Biochemist: The target is a CheW-like domain-containing protein from Sulfobacillus: MQVLTFSLEGSTFGLPTSVVGEVIRMPSLTGLPGAPMGLLGLMNLRGRMLPVVDPRFWLHIESENPLKHVVVVLGEGESMGLAVEQVDSIIETAVHEDVPDMVDERLKPLISGYFQTERGFVFVWHSHGPYFLWDLMHQAGEMLS

The starting minibinder is: RLVTKKELFKVLERLKEKGYNVSFINFDENAEEYEQFLIVKDEDGNDISLFVEIQDDKAVVLIGGEVVTVSLN

A model of the two together, with the target as the first chain:
């Protein structure tokens, strides 16, 4: 499996490259009034306005590190930006398909497996994982509206 | 890691050999090393983001939604 790895605080995650369109530096974002937690705003990607999501709130990760990069995630209709602190590598590896018990039960649908590196574990997302977070955000936003 | 000038030019050369008609537009010719995130132009003049990771004697490149491996030899 080919995996794009990225960091959020002290944790490393992976996303299958099959759903990665491109990786860019964090651009200027247009804010949205009433946006749910984790929706940072819109970016202009070559004339298309795409939402940019900070996953840290939904992953229960407290971090003050800057979100330096955006991973553009391909979907069946709309693309979205996944904001991350650092994109690390593209790795071809075998992925262990069991999910460790230390992963929060609410987040187990996001994680498809893991693999180990010299620097620690990488938790690999399902290819649909970014849209799972997107759905969680919109459910929370509907409750608050 | 940062990408050396030599590595970057080899990557661009290899991409052209594979049919990616791209030119680099945000290139500081005075730099000896570059960050892994680059902007190139395709043959229609559109900007394309390029992510380059050097892995020993090869480079793994994310370009236009595709992952391409090229030799640096």
């Amino acid at each position: 499996m080919q995996v794009l790895t990225f960091s959020l605080e002290g944790s490393t995650f992976g996303l299958p490259t099959s759903v990665v369109g491109e990786v860019i530096r964090m651009p200027s974002l247009t804010g949205l009034p009433g946006a749910p937690m984790g929706l940072l705003g819109l970016m202009n990607l070559r004339g298309r306005m795409l939402p940019v999501v900070d996953p840290r709130f939904w992953l229960h990760i407290e971090s003050e590190n800057p979100l330096k990069h955006v991973v553009v995630v391909l979907g069946e209709g709309e693309s979205m930006g996944l904001a991350v602190e650092q994109v690390d590598s593209i790795i071809e590896t075998a992925v262990h398909e069991d999910v460790p018990d230390m992963v929060d039960e609410r987040l187990k649908p996001l994680i498809s497996g893991y693999f180990q590196t010299e620097r620690g574990f990488v938790f690999v997302w399902h290819s649909h994982g970014p849209y799972f977070l997107w759905d969680l955000m919109h459910q929370a936003g509907e409750m608050l509206s | 890691r940062l990408v050396t000038k030599k590595e970057l030019f080899k990557v661009l050369e290899r991409l052209k050999e594979k049919g990616y008609n791209v030119s680099f537009i945000n290139f500081d010719e005075n730099a000896e090393e570059y960050e892994q995130f680059l902007i190139v132009k395709d043959e229609d003049g559109n900007d394309i983001s390029l992510f380059v990771e050097i892995q020993d004697d090869k480079a793994v490149v994310l370009i236009g939604g595709e992952v391409v491996t090229v030799s640096l030899n």

All structures and outcomes here come from computation, not from experiment. What does changing binder Leu62 to His do?

Structural biologist: Predicted binding is much weaker. Leu62, on the binder's third strand, rests against target Glu22, and with His no reliable complex emerges. The rigid ring may fit that space poorly.

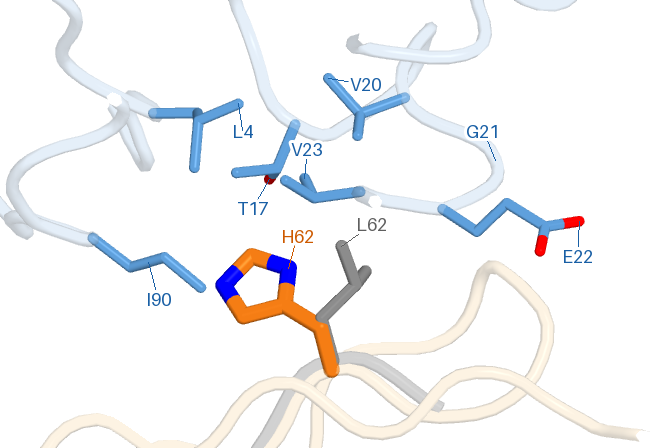
Leu62 to His, overlaid on the earlier pose near target Gly21 and Glu22, with the old side chain gray, the new one orange and target residues blue. Dashes in these pictures mark polar contacts in a single prediction; the text goes by what most predictions agree on, which may be fewer bonds.

Biochemist: What about Leu38 to Ile with Leu62 to Tyr?

Structural biologist: The calculation strongly disfavors the pair. Leu38, on the first strand, has no lasting target contact, so suspicion falls on putting a large ring beside target Glu22. The binder cannot be placed with confidence, which leaves that an inference.

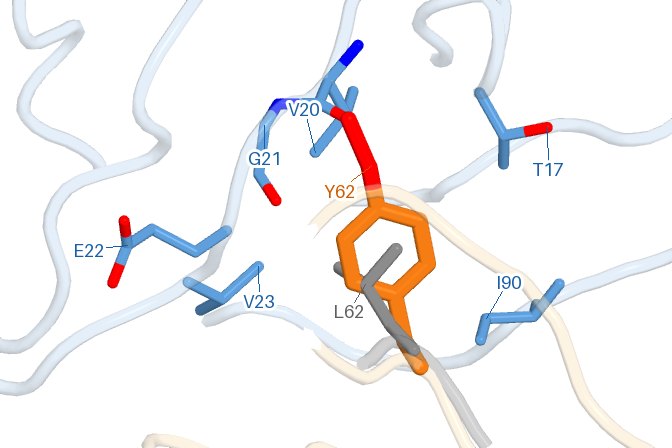
Leu62 to Tyr, with target Gly21, Glu22 and Ile90.

Biochemist: And Glu35 to Gln with Asp47 to Ala?

Structural biologist: Predicted binding is reduced. Glu35, in a loop, forms a salt bridge with target Arg25, while Asp47 on the second strand grazes target Arg46. The variant's placement is uncertain, but removing negative charges near these arginines plausibly costs attraction.

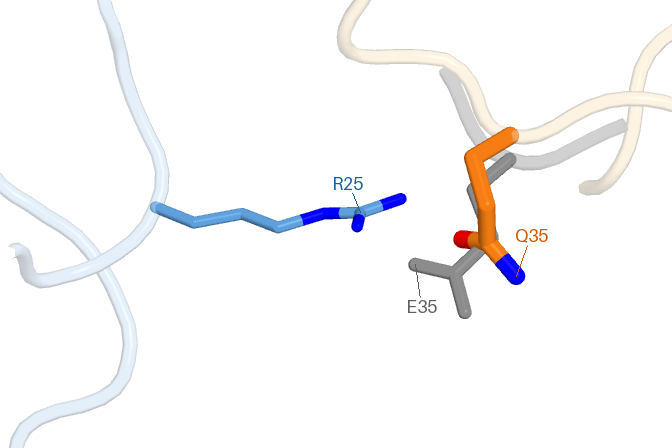
Glu35 to Gln, with target Arg25.

Biochemist: How do Ser49 to Val and Leu62 to Arg fare together?

Structural biologist: They are far inferior by the score. Both original residues touch target Glu22, with Ser49 hydrogen-bonding to it from the second strand. Val lacks the hydroxyl and Arg may be too long, but there is no dependable complex to check either idea against.

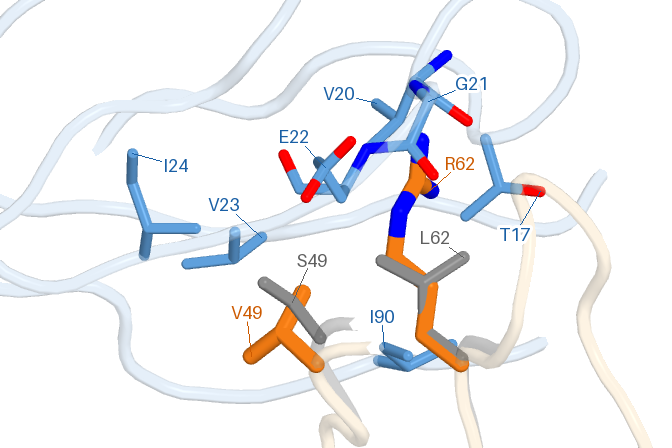
Ser49 to Val and Leu62 to Arg, overlaid on the earlier pose near target Glu22, Val23 and Ile24.

Biochemist: What happens with Ile39 to Glu?

Structural biologist: Predicted binding is improved, and this becomes the running best. Neither side chain at this first-strand position touches the target consistently, so the effect looks indirect, perhaps electrostatic. Elsewhere, binder Phe37 gains a backbone hydrogen bond to target Arg25, and binder Asp47 settles against target Arg46.

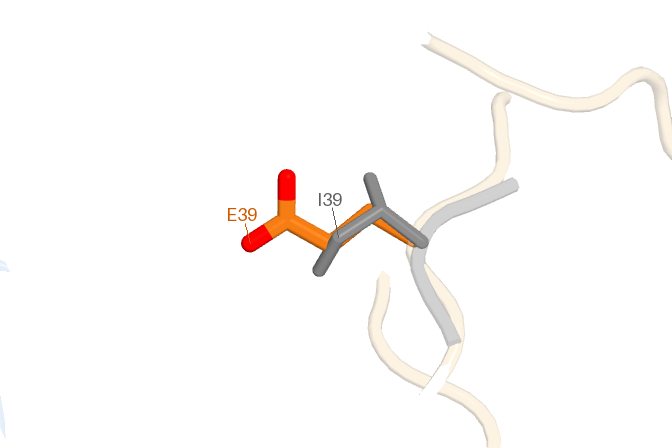
Ile39 to Glu, with no target residue near enough to be drawn.

Biochemist: Keeping Glu39, what about Phe37 to Tyr with Ser49 to Glu?

Structural biologist: That variant is predicted to bind far more weakly. Phe37, on the first strand, lies against target Val23, Ile24, Arg25 and His69. An added hydroxyl could crowd that patch, or Glu49 could repel target Glu22. No convincing arrangement emerges to distinguish these.

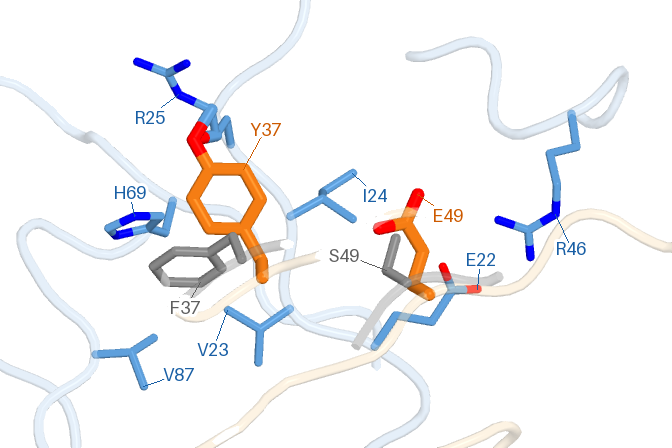
Phe37 to Tyr and Ser49 to Glu, with target Glu22, Val23, Arg25 and His69.

Biochemist: And Val67 to Leu?

Structural biologist: Predicted binding is greatly reduced. Val67, on the fourth strand, meets target Gln2, Thr17 and Ile90, whereas Leu keeps only Thr17. Binder Glu53 also loses its hydrogen bonds to target Ser89 and Ile90, suggesting that the longer side chain pushes the interface out of alignment.

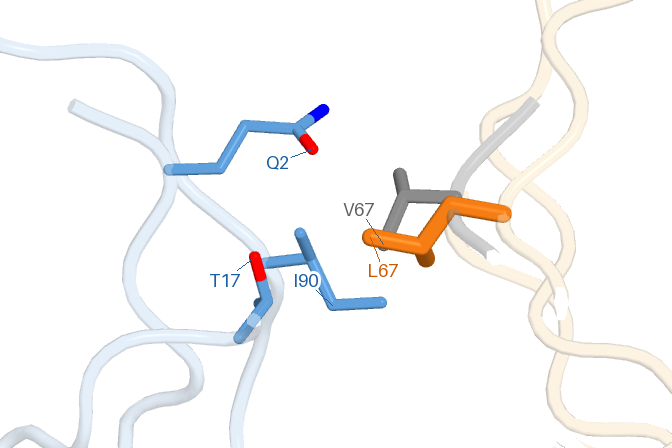
Val67 to Leu, with target Gln2, Thr17 and Ile90.

Biochemist: What comes of Glu53 to Phe with Gly64 to Asp?

Structural biologist: The pair is heavily disfavored by the calculation. From the second strand, Glu53 hydrogen-bonds to target Ser89 and the Ile90 backbone, which a Phe side chain cannot do. Gly64, in a loop skimming target Gly21, may matter too, as the variant has no well-defined docking.

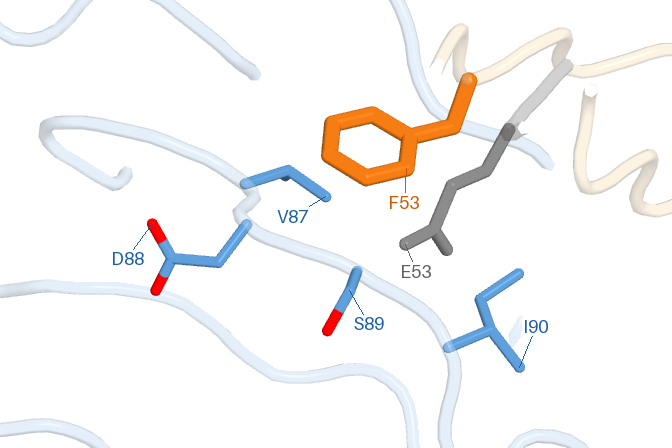
Glu53 to Phe, with target Asp88, Ser89 and Ile90.

Biochemist: And Glu53 to Arg alone?

Structural biologist: Predicted binding is again much weaker, with no trustworthy complex. Arg is longer, reverses the charge and donates hydrogen bonds where Glu accepts them. The target strand at Ser89 and Ile90 seems to prefer an acceptor.

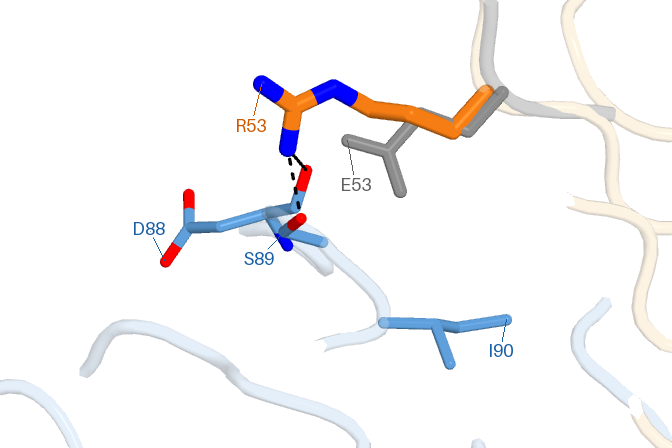
Glu53 to Arg, with target Asp88, Ser89 and Ile90.

Biochemist: What about Phe37 to Ile with Glu53 to Asp?

Structural biologist: This variant is predicted to bind much more tightly and becomes the running best. Ile37 keeps the contacts Phe made. Asp53 gives up the hydrogen bond to target Ser89 but retains the one to the Ile90 backbone. Binder Glu39 now forms a salt bridge with target Arg25, and binder Phe51 reaches target Val23 and Ser89, although binder Ser49 loses its bond to target Glu22. Shorter side chains may let the surfaces sit closer, but neither substitution can be credited alone.

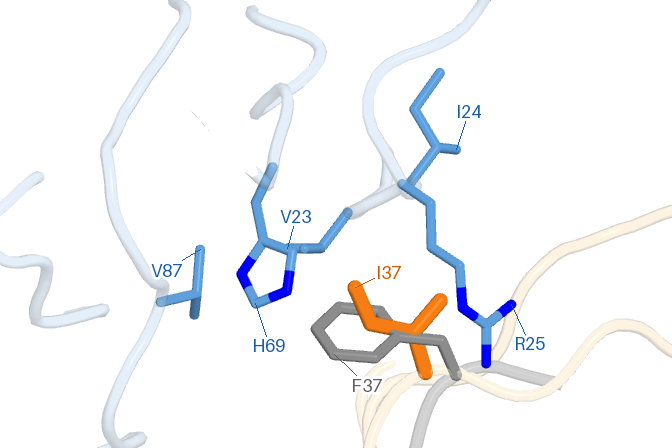
Phe37 to Ile, with target Val23, Ile24, Arg25 and His69.

Biochemist: From there, what do Asp47 to Tyr and Asp53 to Thr do?

Structural biologist: Predicted binding is weaker. Tyr47 only brushes target Arg46, where Asp made a backbone hydrogen bond. Thr53 still touches target Ser89 but no longer bonds to the Ile90 backbone, and binder Glu39 loses its salt bridge. Any of these losses could contribute.

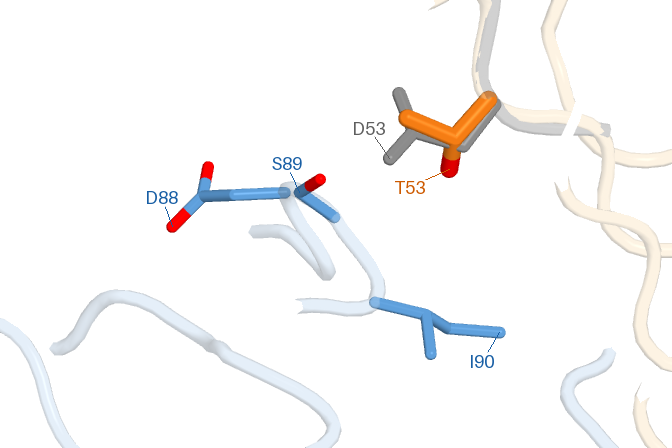
Asp53 to Thr, with target Asp88, Ser89 and Ile90.

Biochemist: And Ser49 to Val by itself?

Structural biologist: Predicted binding is essentially unchanged, so Ser stays. Val turns light contact with target Glu22, Val23 and Ile24 into packing against Ile24, perhaps offsetting lost bonds to target Arg25 and Arg46. This hints that Arg62 was the trouble in the earlier pairing, though the background differs.

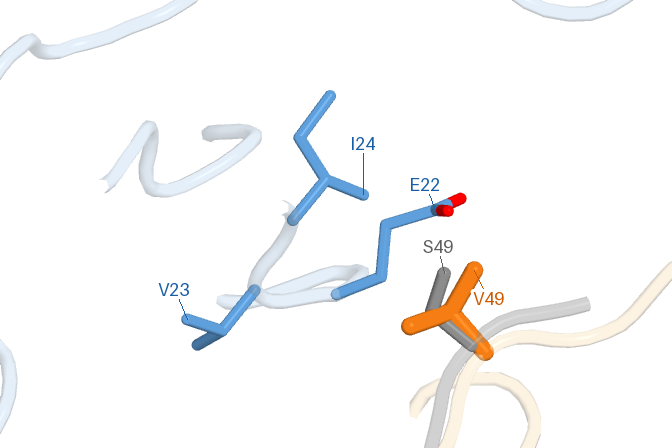
Ser49 to Val, with target Glu22, Val23 and Ile24.

Biochemist: How about Gly64 to Phe with Gly65 to Asn?

Structural biologist: By the score it is about level with the running best, which keeps its glycines. Phe64 finds no stable partner. Asn65 preserves the loop's backbone hydrogen bond with target Gly21 and adds packing against Gly21 and Leu74, to no evident benefit.

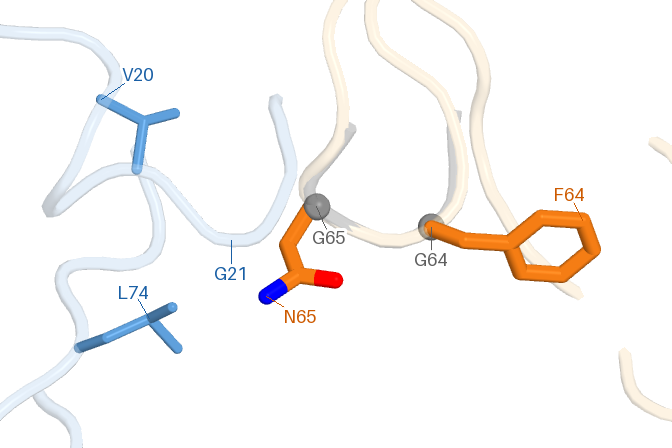
Gly64 to Phe and Gly65 to Asn, with target Val20, Gly21 and Leu74.

Biochemist: What about binder Phe24 to Leu with Ile37 to Val?

Structural biologist: The calculation favors the pair, and both carry forward. Binder position 24 lies in a loop with no regular target contact either way. Val37 holds the same partners as Ile, while binder Ser49 now nestles against target Ile24. A closer fit around the smaller Val is plausible, but Leu24 may contribute.

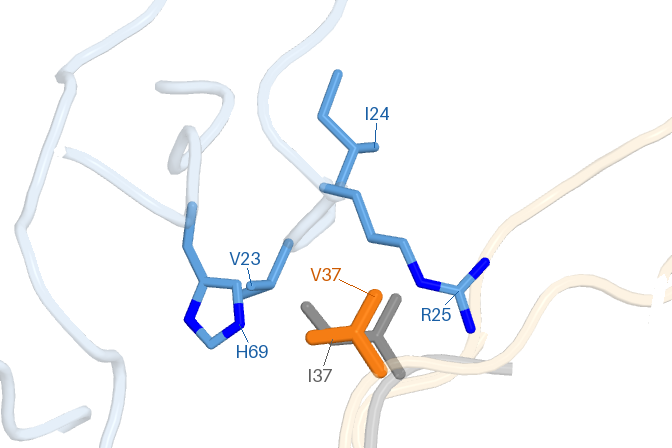
Ile37 to Val, with target Val23, Ile24, Arg25 and His69.

Biochemist: And Glu39 to Pro with Leu62 to Asn?

Structural biologist: Predicted binding hardly moves, and neither is kept. Pro39 forfeits the salt bridge with target Arg25. Asn62 trades packing against target Glu22 for a hydrogen bond to the Gly21 backbone, while binder Gly65 loses its own bond there. New hydrogen bonds from binder Gln36 and Ser49 to target Gln86 and Val23, respectively, may compensate.

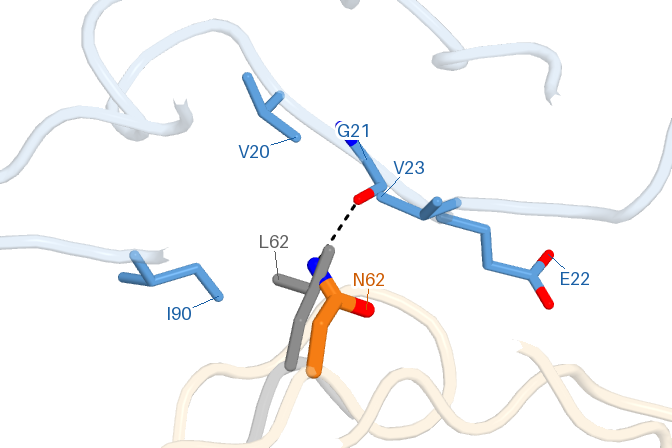
Leu62 to Asn, with target Gly21, Glu22 and Val23.

Biochemist: What happens with Val37 to Phe and Gly65 to Leu?

Structural biologist: The variant is far inferior by the score. Phe37 reaches target Val87 but leaves Ile24. Leu65 touches target Gly21 and Leu74 without the backbone hydrogen bond. Binder Phe51 also loses target Leu4 and Val23, so the added bulk may pry the surfaces apart, even though binder Glu35 and Ser49 regain polar contacts.

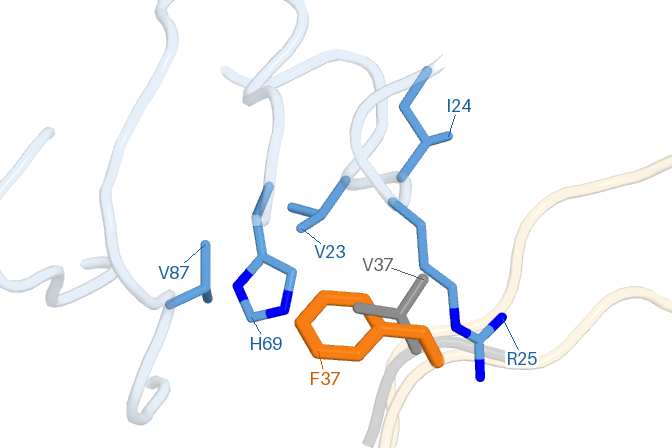
Val37 to Phe, with target Val23, Arg25, His69 and Val87.

Biochemist: And Phe51 to Leu with Gly65 to Leu?

Structural biologist: Predicted binding is sharply reduced. Phe51, on the second strand, spans target Leu4, Val23, Val87, Ser89 and Ile90, whereas Leu reaches only Val87 and Ile90. Leu65 again lacks the backbone bond to target Gly21, so either substitution could be responsible.

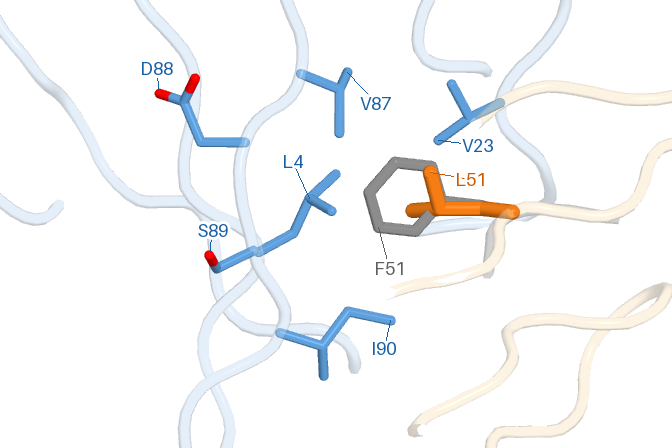
Phe51 to Leu, with target Leu4, Val23, Val87 and Ile90.

Biochemist: Which design ranks highest overall?

Structural biologist: The one combining Phe24 to Leu, Phe37 to Val, Ile39 to Glu and Glu53 to Asp. Its predicted binding is much stronger than that of the start, and its interface is modelled with confidence. Its sequence is: RLVTKKELFKVLERLKEKGYNVSLINFDENAEEYEQVLEVKDEDGNDISLFVDIQDDKAVVLIGGEVVTVSLN

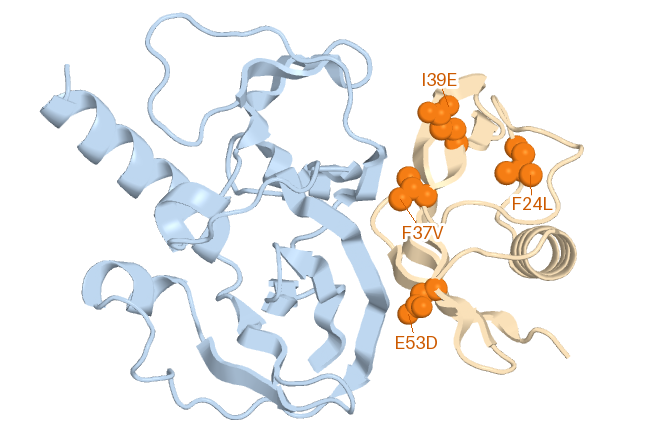
The whole final complex, with the target pale blue, the binder pale orange and side chains that differ from the start as orange spheres.

Biochemist: So what does this target want from a binder?

Structural biologist: The predictions favor a broad hydrophobic side chain flanked by compact ones. Binder Phe51 covers the patch formed by target Leu4, Val23, Val87 and Ile90. A small branched residue at 37 suits target Val23, Ile24, Arg25 and His69, while binder Val60 and Val67 meet target Ile90 and binder Leu62 lies against target Glu22.

Around that core, they favor acidic residues and backbone hydrogen bonds: Asp53 beside Gln55 at the target's Ile90 backbone, Glu39 and Asp47 facing target Arg25 and Arg46, and Gly65 paired with target Gly21. There is some latitude, since Val49 is tolerated, as are Phe64 with Asn65 and Pro39 with Asn62.

They argue most directly against His62, Leu67 and Arg53, each disfavored on its own. Evidence from paired substitutions also cautions against aromatics at 37, Tyr or Arg at 62, Glu49, Leu51, Leu65 and giving up the carboxylate at 53.